An aspartate in a loop just beyond a helix marked the centre of the binding site on the target, a bacterial DUF3303 domain-containing protein. Around it lay hydrophobic side chains, accessible backbone groups and a highly charged helix. The binder was an antibody Fv, and each candidate carried swaps made on the best design so far, the incumbent. All structures and outcomes were computed, so every statement about binding is a prediction from a modelled interface rather than a measurement.

Target sequence: MYFMNICTWSPEDEKEVEKRRANWKWPKGVNVICEFIDLQGCRAINVIEADASGLIASRKSWIDVMLFETFPVHPFGASKDLLKK

Starting Fv: VH: EVQLVESGGGLVQPGGSLRLSCAASGFTFSDYDMNWVRQAPGKGLEWVGEIRNKANSYTTHYAESVKGRFTISRDDSKNSLYLQMNSLKTEDTAVYYCARVKGFSTPFQPAHYIFDPWGQGTTVTVSS VL: DIVMTQTPLSLSVTPGQPASISCKSSQSLEDDDGFLHLNWVLQKPGQSPQRLIYEGSYLASGVPDRFSGSGSGTDFTLKISRVEAEDVGVYYCMQGLSLPTFGQGTKLEIK

Computed backbone of the complex, before any changes:
């Protein structure tokens, strides 16, 4: 299942987030489709393919700095796969 | 720099009242849940209570040992946390720390209890 | 209330030697989403407490990698691979699954 994540942090944590992200690796079982930073700061956006356990594992080390908004998504024009008999 | 500074400690008789303050700087105070933790002389840390942030409607919770006697409040416009202590007992003698819960707290993503920073503490002595 | 029990309550270590501190909780600290609500806090002599480890095993910023946290469910361990003089202080485990409670503390001293 695909998830979009919008990740927000406080200005006080900007340098810590940058440093931590440089040394952090996505958990096994998480397929990263895309990953973007907000050029105005304090936000990142990604789309991943994962199950619930992979999604939770992706968040554990970040709970002290990040607010997550997460919702399920599917590739545009591919909804027939969800409607299979 | 993120900083918390407590004040208002002192000597008070049993049955008396005292109001502690905690001044915050270096962060957006209204985004964070705040806590009081105390430490009696020569003893360990004891959680006293919390006040949650604006997004969580400033709800409060207290340790059973202080419930009904202590009231936590905050004024986000002054970046300040308060502890009103009434009906003080000798067992309330302690250093009182304010502590920030590190991480955003919302009704959909409650913050985990991770205290950072802690203030330097202010000493309350309750004796005859 | 969730009771947190630390052992030992006091520990004297030769510099450069390892140290290990145990913390046990009266019930599991794992929530339904798989988060572990265990923290380690250090209070150095004459100082206020400071965070050390969150989520059972993640080091706070600025904490040296000679510190490590492990454990699950109800049994948790803090280890220091090589104790240094700056590590002296009282170590507390703390649960945050419910309203917070602390262990009794473990005083670490240098021999």

The prefixes H: and L: mark the heavy and light chains, and target residues have no prefix. Numbering is sequential along each chain.

In the starting model, that aspartate, D64, formed a salt bridge with L:R51, a hydrogen bond with L:Y54 and a backbone hydrogen bond with H:G103. CDR-H3 covered L67 and paired H:R100 with E12 and H:K102 with D13, while the light chain lay along the helix bearing K60, S61 and I63.

## Candidate 1

With H:F27L in CDR-H1 and L:F35Y in CDR-L1, predicted binding was stronger, and both swaps were carried forward. The leucine only grazed E12, as the phenylalanine had. The tyrosine still lay against I56 and K60, but both this position and L:E55 lost contact with I63. These contacts did not explain the gain.

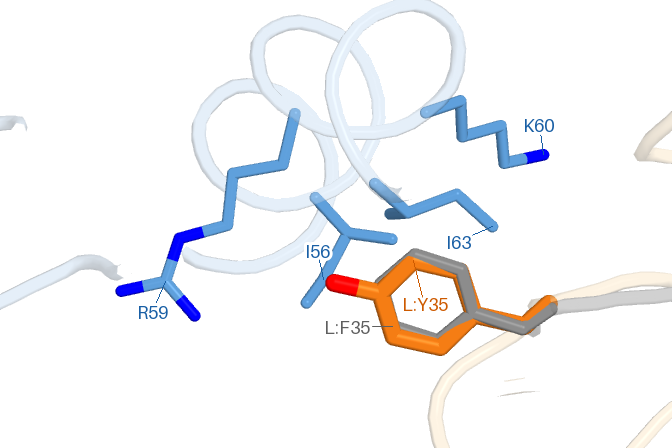
L:F35Y, with the old side chain in gray, the new one in orange and target residues I56, R59, K60 and I63 in blue. Only one of the repeated predictions is pictured each time, with dashes for its possible hydrogen bonds; a bond that most other predictions lack is treated as absent in the text.

## Candidate 2

Combining H:F104R and H:I114Y in CDR-H3 with L:G34N in CDR-L1 was predicted to make binding far worse. The complex could not be modelled reliably. In the incumbent, H:F104 rested on W9, S10 and L67, H:I114 rested on D64, and the L:G34 backbone hydrogen-bonded to K60. Charge beside L67 or bulk beside D64 may have been responsible.

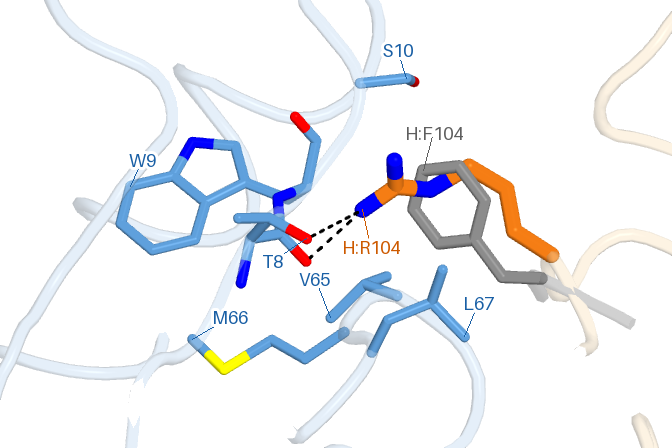
H:F104R beside target residues W9, S10 and L67.

## Candidate 3

H:Y32R in CDR-H1, with L:G34Q and L:Y35L in CDR-L1, left predicted binding about the same, and the incumbent stayed. Where the tyrosine had made only marginal contact, H:R32 hydrogen-bonded to S10 and formed salt bridges with E12 and D13. H:K102 and L:R51 also paired with E16. However, L:Q34 lacked the backbone bond to K60, L:L35 no longer reached I56, and L:Y54 left I63. Gains and losses may have cancelled.

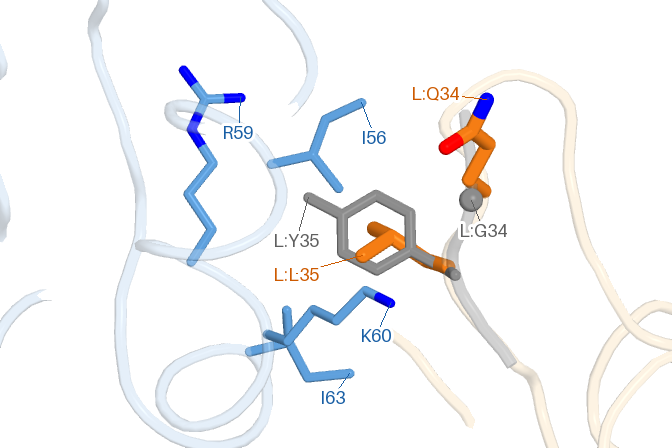
L:Y35L and L:G34Q near target residues I56, R59, K60 and I63.

## Candidate 4

The candidate bearing H:G103H in CDR-H3 and L:Y54D in the framework underperformed severely in silico. It yielded no dependable binding pose. The glycine had bonded to the D64 backbone, a close approach that may leave little room for a side chain. The tyrosine had covered S61, I63 and D64, and aspartate would replace its ring with a negative charge near D64. Either swap could have caused the loss.

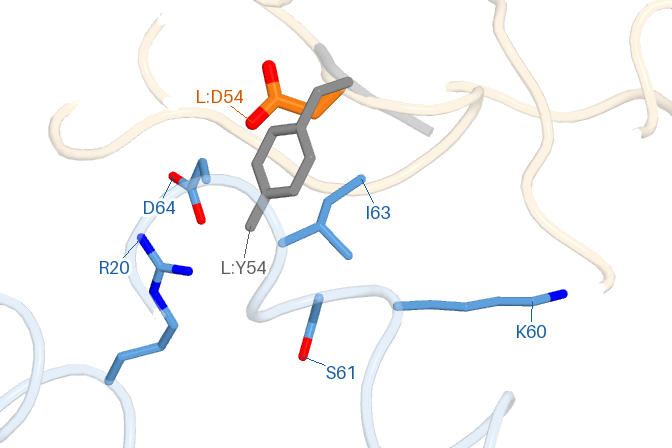
L:Y54D laid onto the earlier design's pose, with target residues R20, S61, I63 and D64.

## Candidate 5

H:F104V and H:Q109V, both in CDR-H3, were together expected to hurt binding and were dropped. H:V104 lost W9 and S10 and scarcely reached L67. H:V109 kept contact with L67, but its nonpolar side chain could not reproduce the glutamine's hydrogen bonds to the backbone of M66 and F68. Added packing between H:T106 and L67 apparently did not compensate.

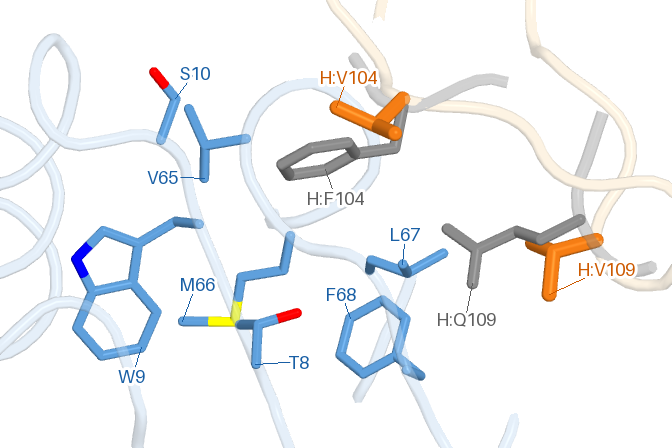
H:F104V and H:Q109V with target residues W9, S10, M66, L67 and F68.

## Candidate 6

After H:I114R in CDR-H3, L:D33F in CDR-L1 and L:Y58F in CDR-L2, predicted binding was far weaker. The model was too uncertain to assign new contacts. Previously, H:I114 had lain against D64, L:D33 had brushed I56, and L:Y58 had covered K60 and S61. Arginine could in principle pair with D64, but may have crowded a site already flanked by L:R51 and H:K102. Its effect was not isolated.

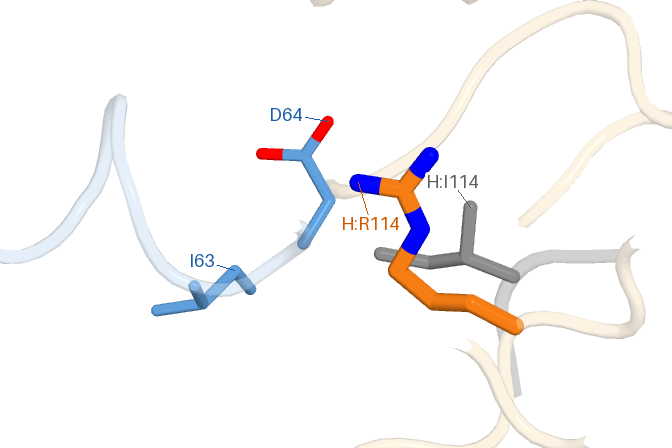
H:I114R beside target residues I63 and D64.

## Candidate 7

An Fv with H:Y32F in CDR-H1 and L:Y58H in CDR-L2 was expected to be a weaker binder than the incumbent. The phenylalanine remained at the fringe of S10 and E12. The histidine preserved the packing against K60 and S61 and added a hydrogen bond to S61, while L:E55 gained a salt bridge with K60. Nothing in these contacts accounted for the decline.

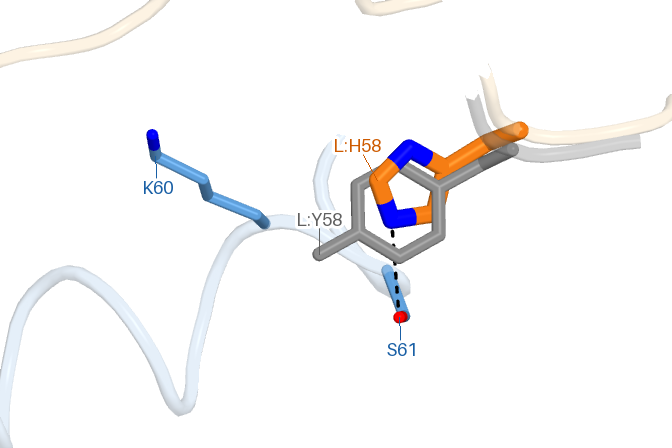
L:Y58H beside target residues K60 and S61.

## Candidate 8

The CDR-H3 pair H:Q109Y and H:I114L underperformed in silico. The tyrosine only skimmed R59 and F68, giving up the glutamine's contact with L67 and its bonds to the M66 and F68 backbone. The leucine retained D64 and added I63. As in candidate 5, loss of an amide suited to bonding with backbone groups was a plausible cause, although neither candidate changed it alone.

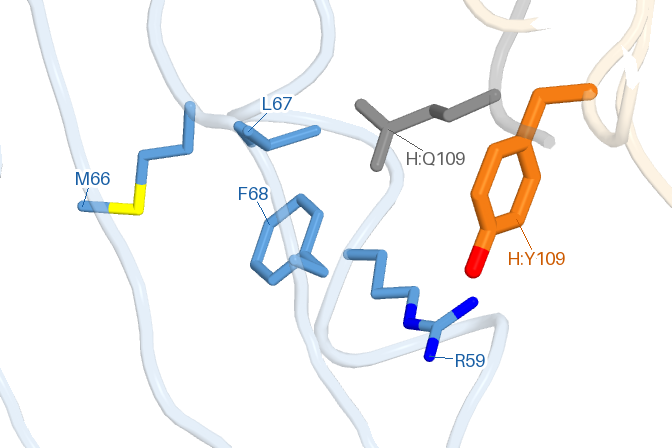
H:Q109Y with target residues R59, M66, L67 and F68.

## Candidate 9

With H:Y32K in CDR-H1 and H:F104P in CDR-H3, the Fv was predicted to bind better and became the incumbent. The lysine turned a marginal contact into a hydrogen bond with S10 and a salt bridge with E12, and nearby H:L27 and H:T28 also engaged E12. The proline kept L67 but released W9 and S10, and hydrogen bonds from H:K102 to D64 and from L:S61 to E16 disappeared. Charge pairing at E12 probably contributed, and proline may have stiffened the loop, but their shares could not be separated.

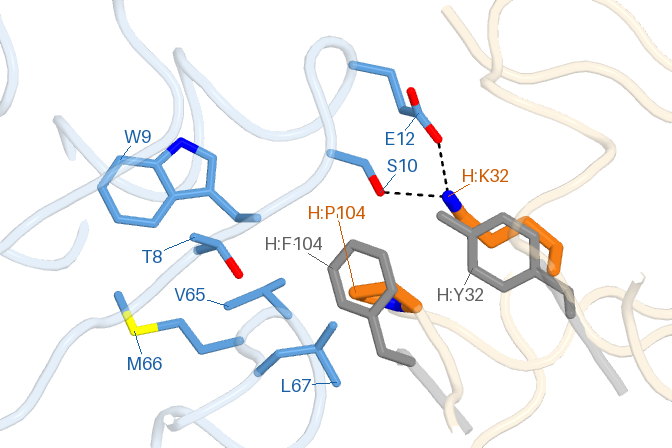
H:F104P and H:Y32K with target residues W9, S10, E12 and L67.

## Candidate 10

L:D33V in CDR-L1 and L:S61H in CDR-L2 roughly matched the incumbent in silico and were not retained. Both original residues had hardly reached the target. The valine now lay against I56, and the histidine against E16 and K19. This extra contact at the rim brought no evident benefit.

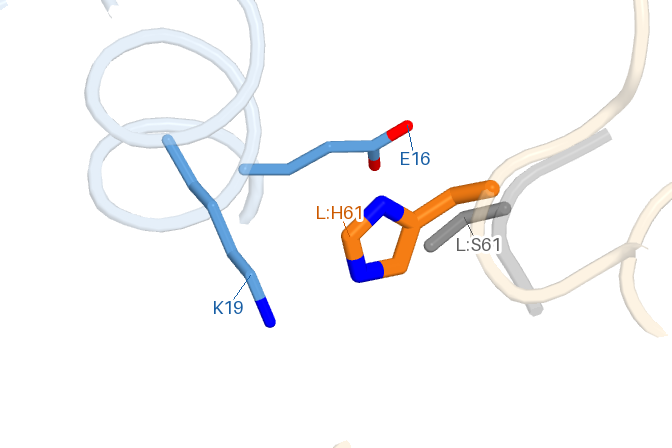
L:S61H beside target residues E16 and K19.

## Candidate 11

The reversion H:L27F in CDR-H1, together with H:H112P in CDR-H3 and L:S61Y in CDR-L2, outperformed the incumbent in silico. All three swaps were kept. Where serine had only grazed E16, the tyrosine spread across E16, K19 and R20, whose long side chains offer aliphatic surface to a ring. H:F27 and H:P112 preserved their predecessors' contacts with E12 and I63, respectively. Elsewhere, L:Y54 regained a hydrogen bond to D64, while H:T28 lost its bonds to E12. Reaching R20 may have distinguished tyrosine from the earlier histidine, though the heavy-chain swaps could also have contributed.

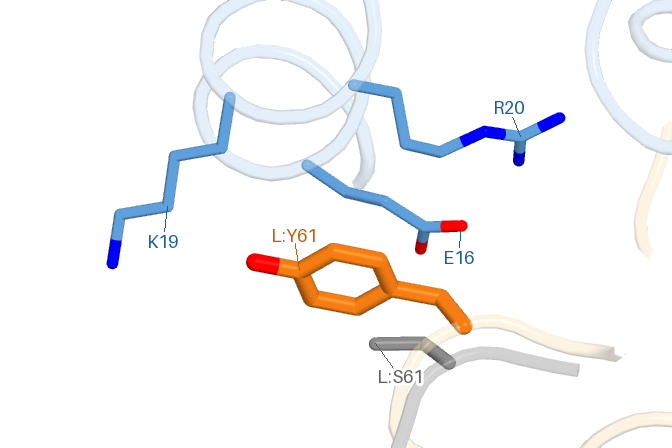
L:S61Y with target residues E16, K19 and R20.

## Candidate 12

H:I114Y in CDR-H3 and L:E55K in CDR-L2 were jointly expected to hurt binding greatly. No trustworthy pose emerged. The glutamate had rested against K60 and I63, so lysine would bring like charges together. The isoleucine had abutted D64, and a larger residue there again accompanied a large loss, as in candidates 2 and 6. This suggested limited room, although other swaps were present each time.

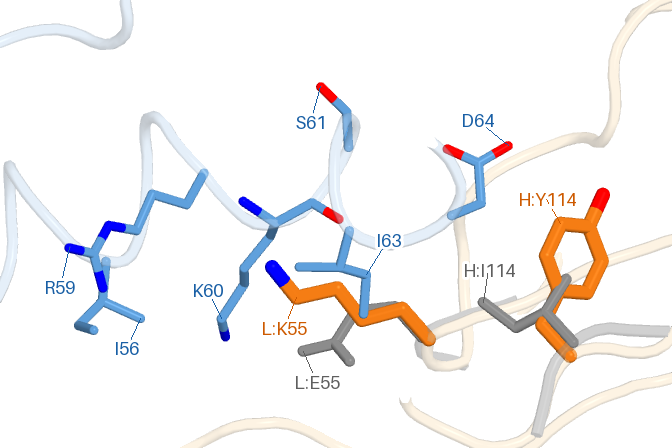
L:E55K and H:I114Y laid onto the earlier design's pose, with target residues K60, I63 and D64.

## Candidate 13

With H:T28N in CDR-H1 and L:Y54T in the framework, the Fv was expected to be a much weaker binder. The tyrosine had hydrogen-bonded to R20, D64 and the S61 backbone while covering S61, I63 and D64. Threonine scarcely reached R20 and D64. The pose shifted, and H:F27 and H:K32 both lost hold of E12. H:N28 made no stable contact, but H:T28 had been marginal already, so removal of the ring was the likelier cause.

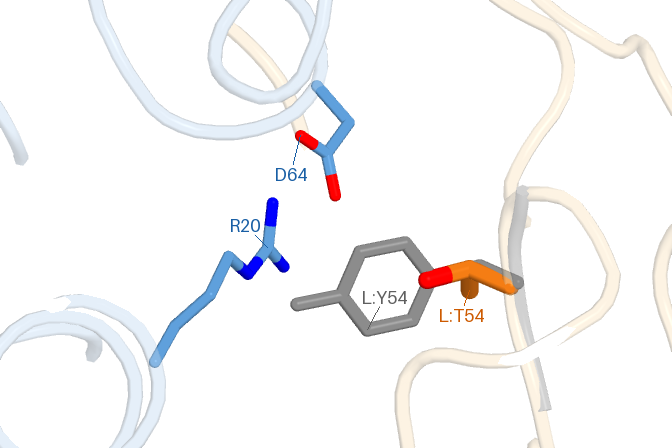
L:Y54T near target residues R20 and D64, with the old binder laid onto the new pose.

## Candidate 14

H:G26L in CDR-H1 and L:Y58M in CDR-L2 gave weaker predicted binding. Like the glycine, the leucine hardly met E12. The methionine kept S61 but lost K60, and L:E55 came away from I63. A flexible side chain may have supported K60 less well than the flat ring, although replacing glycine could also have strained CDR-H1.

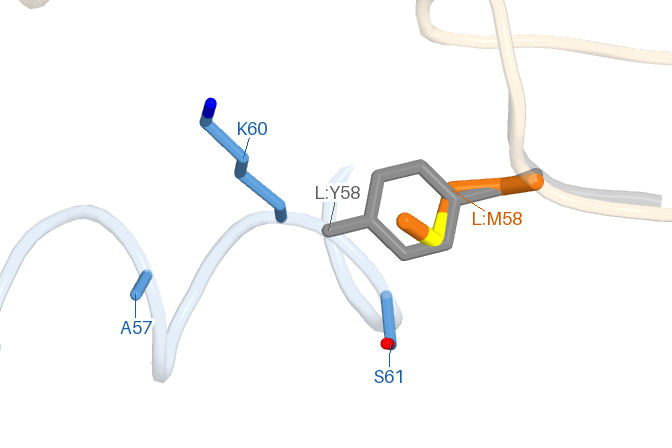
L:Y58M with target residues A57, K60 and S61.

## Candidate 15

L:Y35R in CDR-L1 and L:Y54F in the framework left predicted binding essentially unchanged, and the incumbent stood. L:Y35 had by then spanned I56, R59, K60 and I63 and hydrogen-bonded to R59, whereas arginine touched only I63. L:F54 lost the tyrosine's hydrogen bonds but still covered S61, I63 and D64. Set against the aspartate and threonine variants, this suggested that the ring mattered more than its hydroxyl.

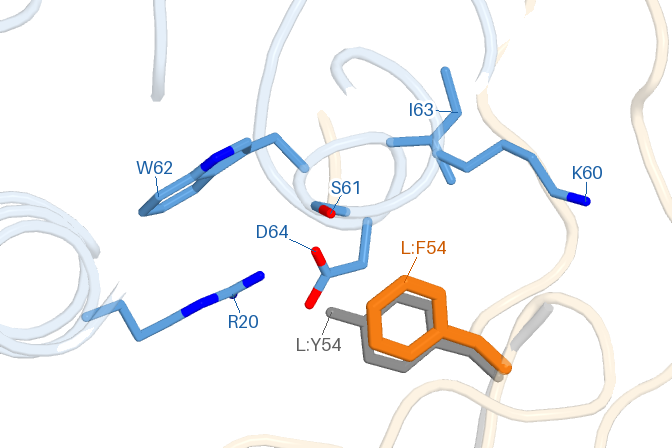
L:Y54F with target residues R20, S61, I63 and D64.

## Resulting design and site preferences

Candidate 11 was the best design overall and was predicted to bind far better than the starting Fv, with a confidently modelled interface. It differed from the start by H:Y32K, H:F104P, H:H112P, L:F35Y and L:S61Y.

Final Fv: VH: EVQLVESGGGLVQPGGSLRLSCAASGFTFSDKDMNWVRQAPGKGLEWVGEIRNKANSYTTHYAESVKGRFTISRDDSKNSLYLQMNSLKTEDTAVYYCARVKGPSTPFQPAPYIFDPWGQGTTVTVSS VL: DIVMTQTPLSLSVTPGQPASISCKSSQSLEDDDGYLHLNWVLQKPGQSPQRLIYEGSYLAYGVPDRFSGSGSGTDFTLKISRVEAEDVGVYYCMQGLSLPTFGQGTKLEIK

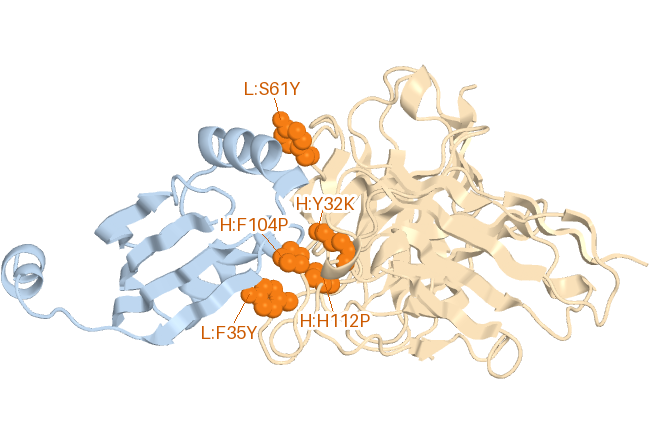
The final complex, with the target in pale blue, the binder in pale orange and side chains that differ from the start as orange spheres.

Around I63 and D64, the predictions favored a close fit, with an aromatic ring at L:54, glycine at H:103 and isoleucine at H:114, alongside the salt bridge from L:R51. On the acidic face formed by E12, D13 and E16, they favored positive partners, supplied by H:K32, H:R100 and H:K102. From M66 to F68, the preferred designs kept glutamine at H:109 for backbone hydrogen bonds and a nonpolar residue against L67 at H:104, where proline sufficed. Along the helices, they carried tyrosine at L:58 over K60 and S61, and at L:61 over E16, K19 and R20.

The predictions disfavored candidates with a small polar residue at L:54, tyrosine or arginine at H:114, histidine at H:103, lysine at L:55 beside K60, or no amide at H:109. Because every candidate combined swaps, these preferences remained inferences, and added contacts alone did not ensure stronger predicted binding.